A binder for this site must cover hydrophobic side chains spread over several helices while accommodating the charged and polar residues between them. The target is a YbaB/EbfC family DNA-binding protein from Nocardioides.

Target sequence: MDIESITRDAEARLEAVAAMQSELQELRGRAQNRSGNVRVEVNPAGALLDLHLSESARDLAADQLAVEILRTVREAQVSVAADMRRIVGGLVPEERLAALSEGRIPDSTMRSVDEELANLRALRGQGR

Starting minibinder, 63 residues: SLEEILERLVRFARRILEALFKDDNLPPSIRSFLSSDIFDVFQQIEEARRELERRRRRRRRRR

Co-folded model of the target and the binder:
């Protein structure tokens, strides 16, 4: 591949990663229980960002409300994980997509990323 | 020039990588997949720089 082709390919790959990051940054998983008196929002990491309980949620015993909340959170987490796989699956090789679905990263990829991040931090921080 | 374009791509890649590293909303596995693509681009850019330097050396040696 000539230099001009390598340059165009590198630019296209960077633009794809940047677009994917932007899409993932805004991604939320949302769910509610059957009655709609528990509504949740999570981020792609699965962290709970918002929990809304309507007036009728008070009709549940406390232990029943806790079960509904946990179930609803799990549903939101499943939803955002599916959306993440869709966004990433269009731009990532199938073998890496399979590892992602299992929650694993190939060791060689992780080692390379850690090394590059360490080098980048050293360039930015210079003693920090 | 090609050299200037490669330098801009390095800066762009660095900015994306730093943003990925600081993004608390991403699970580690997603950050790692996206970062590995950026790492591959760094390797492509380095190979292009080496080829550009080889061409310059050949031109300087001609009479």
């Amino acid at each position: 591949m000539d230099i001009e082709s390598i340059t165009r390919d590198a630019e296209a790959r960077l633009e794809a990663v940047a677009a994917m990051q932007s899409e993932l940054q805004e991604l939320r998983g949302r769910a509610q229980n059957r009655s709609g008196n528990v509504r949740v929002e999570v981020n792609p990491a699965g962290a709970l960002l918002d929990l809304h309980l309507s007036e009728s949620a008070r009709d549940l015993a406390a232990d029943q409300l806790a079960v509904e909340i946990l179930r609803t959170v799990r549903e939101a987490q499943v939803s955002v994980a599916a959306d993440m796989r869709r966004i990433v699956g269009g731009l990532v090789p199938e073998e890496r997509l399979a590892a992602l679905s299992e929650g694993r990263i190939p060791d060689s990829t992780m080692r390379s990323v850690d090394e590059e991040l360490a080098n980048l931090r050293a360039l930015r921080g210079q003693g920090r | 020039s090609l050299e200037e374009i490669l330098e801009r791509l390095v800066r762009f890649a660095r900015r994306i990588l730093e943003a990925l590293f600081k993004d608390d909303n991403l699970p580690p596995s997603i950050r790692s997949f996206l970062s590995s693509d950026i790492f591959d681009v760094f390797q492509q850019i380095e190979e292009a720089r080496r080829e550009l330097e080889r061409r310059r050396r050949r031109r300087r040696r001609r009479r």

The binder's two helices lie along the target's N-terminal helix, and their connecting loop meets target N43, P44 and A45. Each variant is built on the best design so far, the incumbent, and compared with it. Every structure, and every gain, loss or tie, is computed rather than measured.

The predicted outcome of F12->H/L17->V/E18->D/V41->Q is a less stable complex. In helix 1, H12 loses the phenylalanine's contacts with target E15 and A18, and V17 trades target L117 for M110. In helix 2, Q41 loses target A10 and puts an amide against target L14. Poorer hydrophobic cover may be responsible, although the binder also shifts.

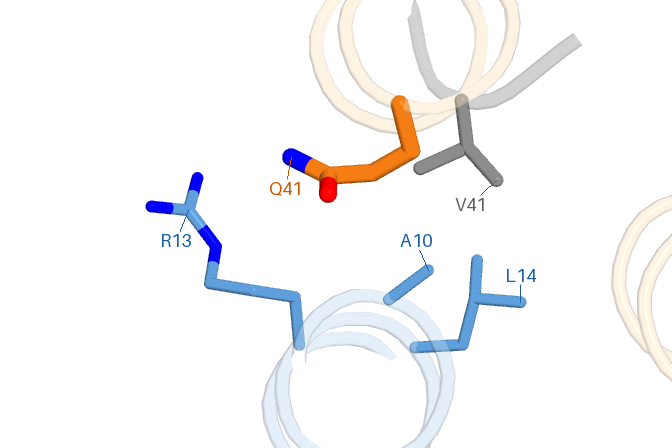
V41->Q beside target A10, R13 and L14, with the old side chain gray, the new one orange and target residues blue. In every panel, a dashed line is a polar contact in that particular model; the discussion ignores those that don't recur across predictions.

Against the incumbent, I16->V is predicted to leave binding about the same. The smaller helix 1 side chain keeps target A18 and exchanges L14 for V17 as the binder resettles, so one hydrophobic contact may replace another.

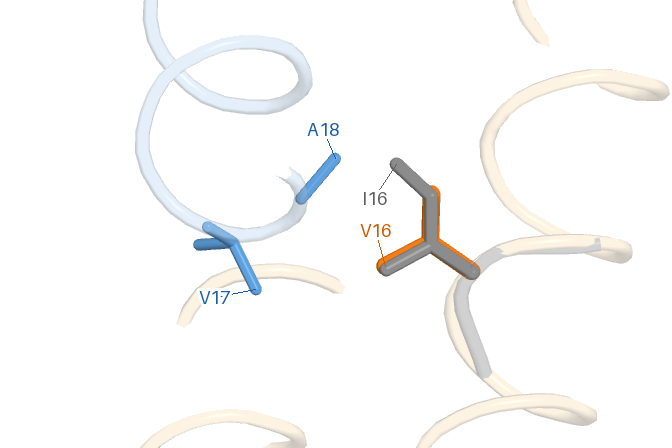
I16->V beside target V17 and A18.

For A19->S/D23->N, computed binding shows a gain, and this variant becomes the incumbent. Both original residues only graze the target. Now S19, in helix 1, hydrogen-bonds to target Q21, and N23, in the loop, to target Q25. Pairing these glutamines plausibly outweighs the salt bridge that the repositioned binder loses between its D37 and target R96.

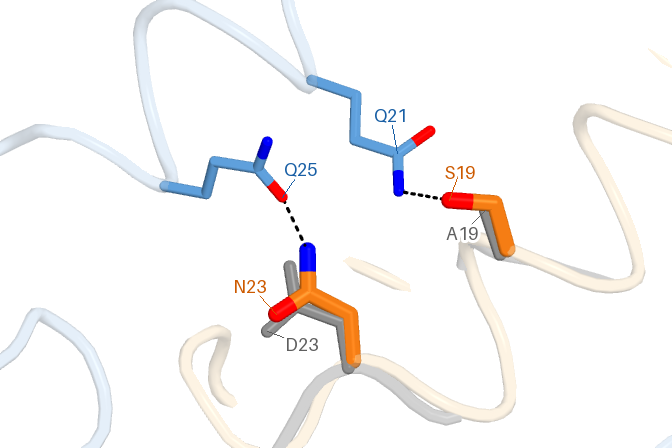
A19->S/D23->N with target Q21 and Q25.

With L6->T/L9->I introduced, predicted affinity holds steady. In helix 1, T6 loses target L120 and only brushes T7, while I9 keeps target T7 and E11 but loses L14. A new contact between binder I45 and target T7 may partly compensate.

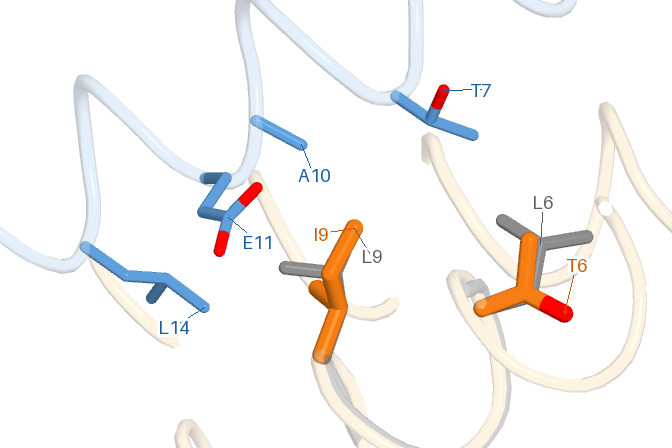
L6->T/L9->I near target T7, A10, E11 and L14.

L6->I/R8->Q/I30->V/L34->K is predicted to disfavor binding strongly. The binder cannot be placed reliably, so its new contacts are unknown. The incumbent's L34, in helix 2, rests against target V17, M20 and Q21. Burying a lysine there is a plausible cost, though the other substitutions may contribute.

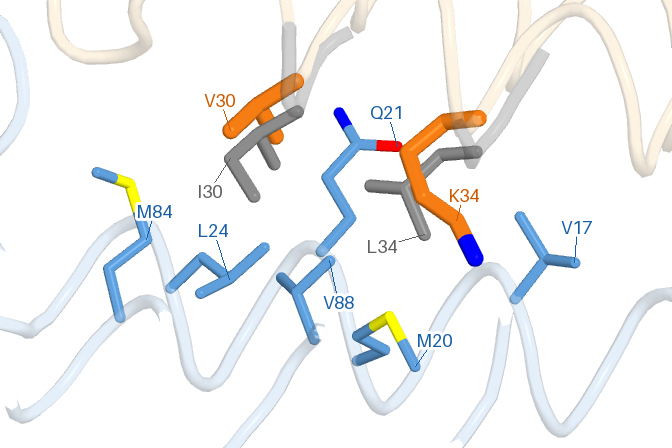
I30->V/L34->K with target V17, M20, Q21, L24, M84 and V88.

Modelled binding after S32->N/D37->V/A48->I/R56->Y moves sharply downward. These helix 2 substitutions leave no trustworthy placement to inspect. In the incumbent, D37 lies against target V17, and R56 hydrogen-bonds to the backbone of target L123. Disturbing either could matter, but the cause is unresolved.

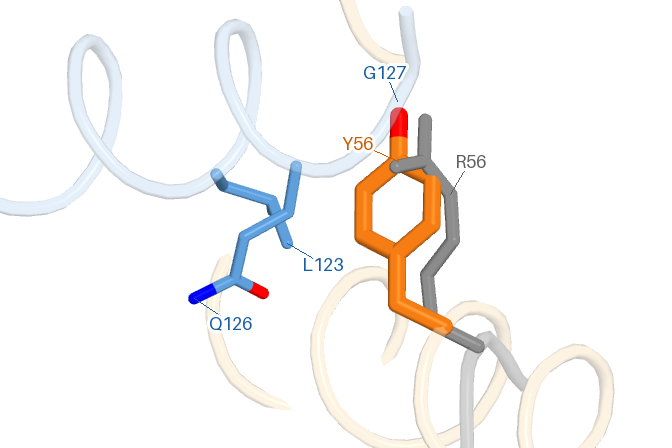
R56->Y, overlaid on the incumbent's pose, near target L123, Q126 and G127.

The predicted outcome of E4->D/E46->N is an about equally stable complex. Binder D4 turns a simple contact with target R124 into a salt bridge, and N46 removes a negative charge beside target E116. Both look favorable, so the contacts do not explain the tie.

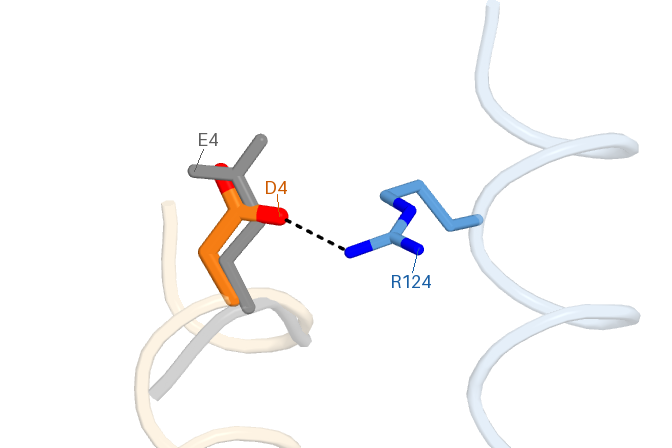
E4->D beside target R124.

E7->K is expected to make neither a better nor a poorer binder. Reversing this helix 1 charge removes salt bridges to target R121 and R124, leaving the lysine only glancing contacts. Those bridges apparently contribute little, as is common when ion pairs compete with water.

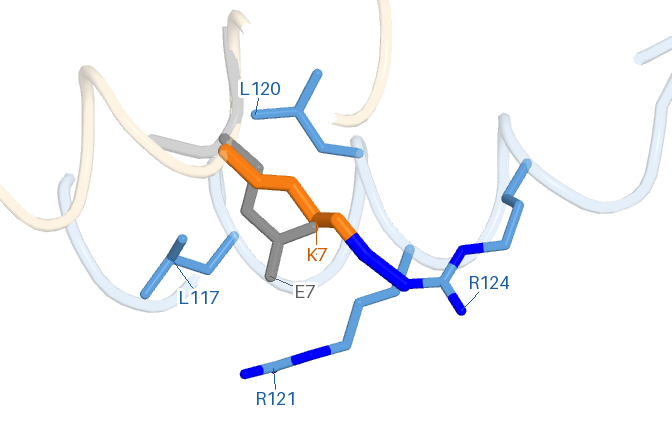
E7->K near target L117, L120, R121 and R124.

For A13->V/E46->Y, computed binding is on a par with the incumbent. Binder V13 meets target L14 as the alanine does, and Y46 hardly reaches target E116. Binder L9 and I38 both lose target L14, suggesting that the extra bulk merely redistributes contact.

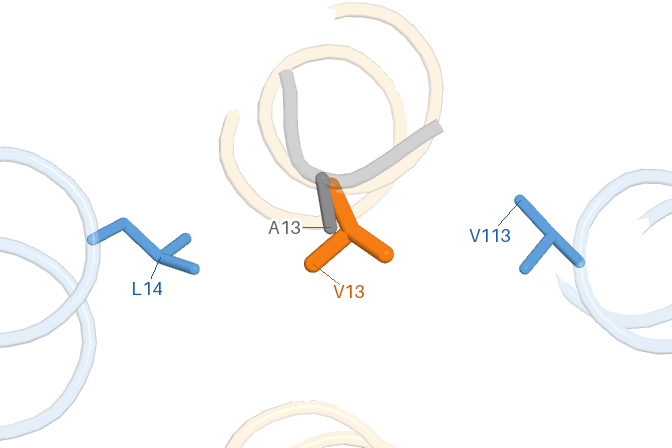
A13->V with target L14 and V113.

With L2->D/E7->I in place, modelled affinity stays level. Binder D2 keeps target I3 but loses E4. I7 lies against target L120, R121 and R124 without the glutamate's salt bridges, again suggesting that these are dispensable.

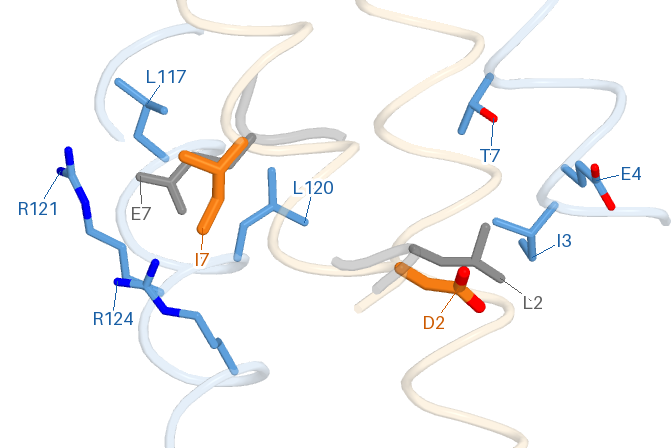
L2->D/E7->I near target I3, E4, L120, R121 and R124.

R11->E/F12->M/I16->L/I38->V is predicted to favor binding, and all four substitutions are carried forward. In helix 1, E11 replaces a like-charge encounter with target R121 by a salt bridge and also contacts target L117. L16 adds target V17 to L14 and A18, whereas M12 gives up target A18 and V38 gives up target L14. Charge matching and the leucine's reach are plausible contributors, but neither is tested alone.

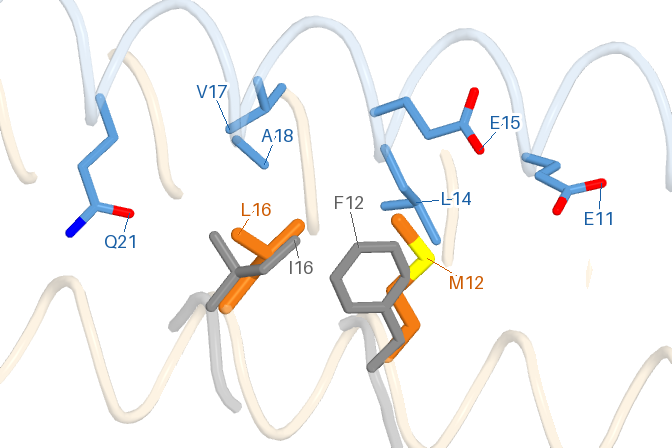
F12->M/I16->L along target L14, E15, V17 and A18.

Computed binding after E7->S/L20->M/E46->F/A48->I moves downward. S7 forfeits the bridges to target R121 and R124, though earlier variants tolerate that. M20 keeps target Q21, F46 keeps target E116, and I48 settles against target I6. The cost may lie elsewhere, as binder I5, L6 and L9 all lose target T7.

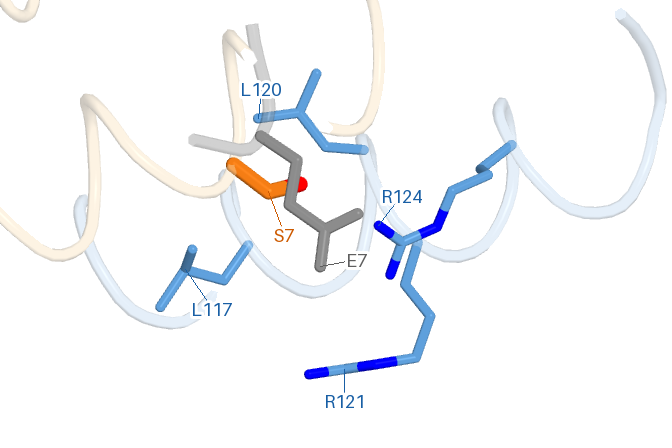
E7->S near target L117, L120, R121 and R124.

The predicted outcome of D37->E is a more stable complex, making this the incumbent. In helix 2, the aspartate scarcely reaches target R13 and V17, whereas glutamate forms a salt bridge with the first and rests against the second. Since the charge is unchanged, the benefit probably comes from the reach of one extra methylene.

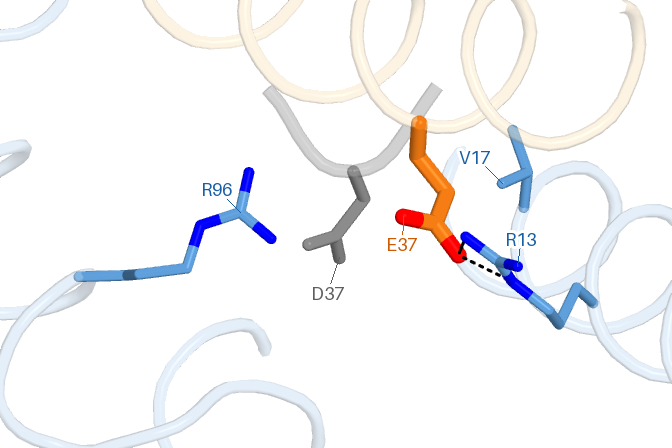
D37->E with target R13, V17 and R96.

Against this incumbent, L2->M/Q44->M is predicted to give a poorer binder. M2 adds contact with target T7. M44, in helix 2, spreads over target I6, D9, A10 and R13 but cannot reproduce the glutamine's hydrogen bonds to D9 and R13. Depriving those charges of a polar partner may explain the loss, though the binder also moves.

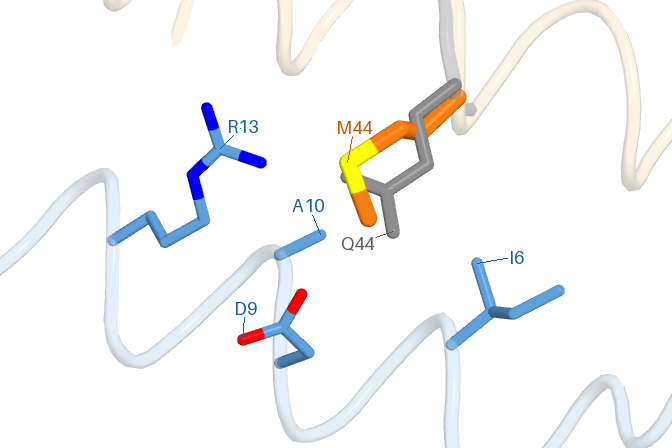
Q44->M beside target I6, D9, A10 and R13.

For L6->F/L20->A/I30->A/F33->D, the computed result is parity. The alanines largely withdraw from target Q21 and L100. Meanwhile F6 adds target I3 and L120, and D33 exchanges contact with target V92 for a salt bridge to R96. Gains and losses may cancel in the shifted complex.

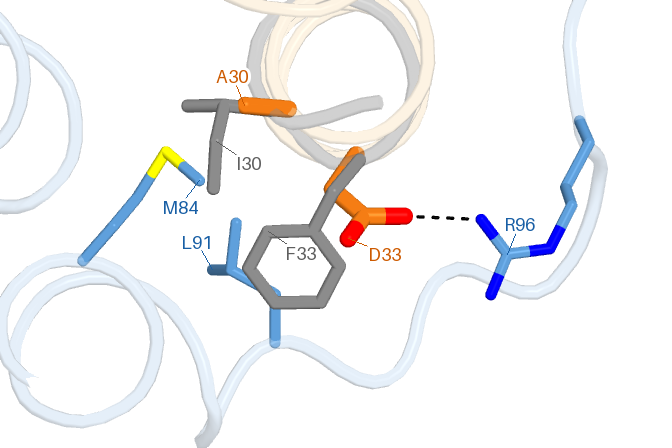
I30->A/F33->D near target M84, L91 and R96.

With L2->M/D40->E introduced, expected affinity is essentially unchanged. M2 again reaches target T7, and E40, in helix 2, gains salt bridges to target R13 and R96. Losses elsewhere, including binder F39 against target L117, may offset them. The tie also points to Q44->M as the likelier liability in L2->M/Q44->M.

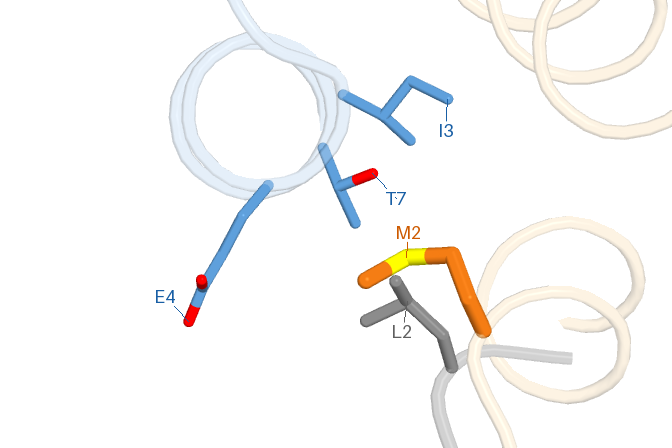
L2->M with target I3, E4 and T7.

L9->H/L20->A, within helix 1, is predicted to disfavor binding. H9 adds target T7 but sets a polar ring against L14, and A20 nearly lets go of target Q21. The binder shifts, separating its A13 from target L14 and its L16 from target V17. Because L20->A also appears in a neutral variant, histidine is suspect, although that variant may have compensated for the alanine.

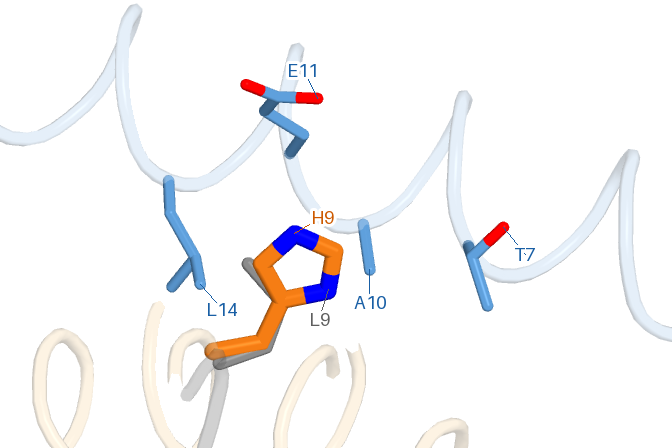
L9->H beside target T7, A10, E11 and L14.

Modelled binding after P27->L/R49->E moves steeply downward. In the loop, L27 keeps target A45 and M84 but loses P44, as does neighboring binder L26. E49, in helix 2, removes a positive charge near target R121, which ought to help. Loss of proline's backbone constraint is therefore the more plausible cause, though it is not isolated.

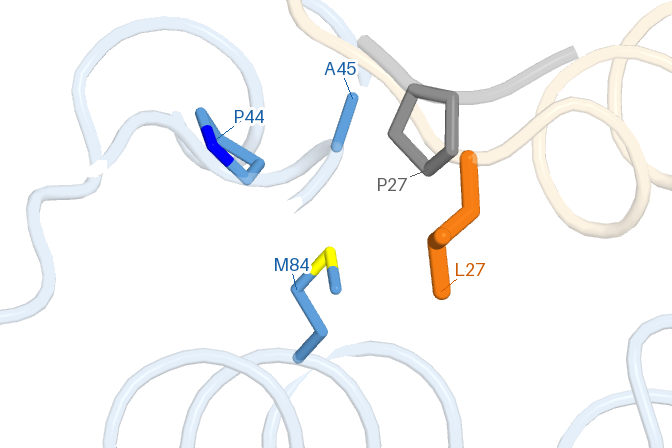
P27->L against target P44, A45 and M84.

The predicted outcome of L20->F/D24->I/I30->L/F33->Y is a destabilized complex. F20 adds target V17, L30 adds target L24, M84 and V88, and Y33 adds target P93 and R96, while I24 stays peripheral. However, the binder is displaced, and its R14, L16 and L17 lose target L117, L14 and V113, respectively. Extra contact near the loop may come at the expense of seating helix 1.

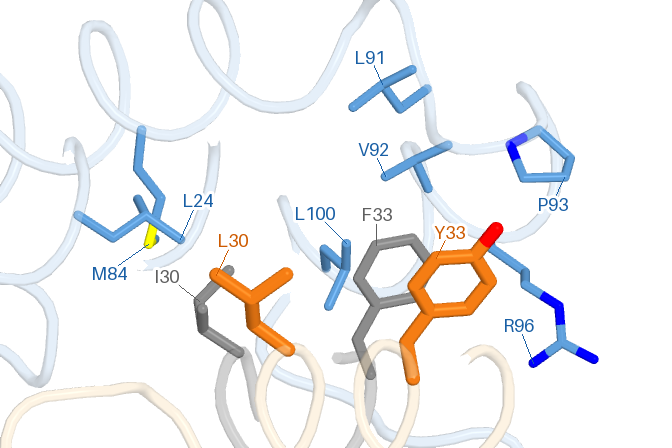
I30->L/F33->Y near target L24, M84, V92, P93, R96 and L100.

The best design overall carries R11->E/F12->M/I16->L/A19->S/D23->N/D37->E/I38->V and is predicted to bind far better than the starting design, with a confidently modelled interface.

Final sequence: SLEEILERLVEMARRLLESLFKNDNLPPSIRSFLSSEVFDVFQQIEEARRELERRRRRRRRRR

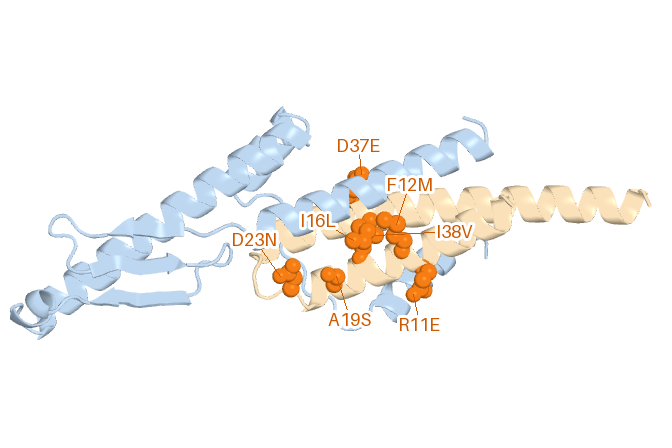
The final complex, with the target pale blue, the binder pale orange and side chains that differ from the start as orange spheres.

The predictions favor a hydrophobic face over target L14, V17 and M20, supplied by binder L9, M12, A13, L16, L34, V38 and V41. Binder L17, F39 and F42 extend that cover around target L117. Along the edges, they favor polar side chains with suitable reach, most clearly glutamate at binder position 37 for target R13. Support from combined substitutions extends to glutamate at 11 for target R121, serine at 19 and asparagine at 23 for target Q21 and Q25, glutamine at 44 for target D9 and R13, and proline at 27 against the target's loop.

The predictions caution, also from combined substitutions, against a charge at binder position 34, polar residues at 9, 12 or 41, replacing P27, and adding bulk around the binder's loop. Binder positions 2, 4 and 7 appear permissive. An added salt bridge or a broader contact does not by itself ensure better predicted binding, so each is best judged alongside what the rest of the interface loses.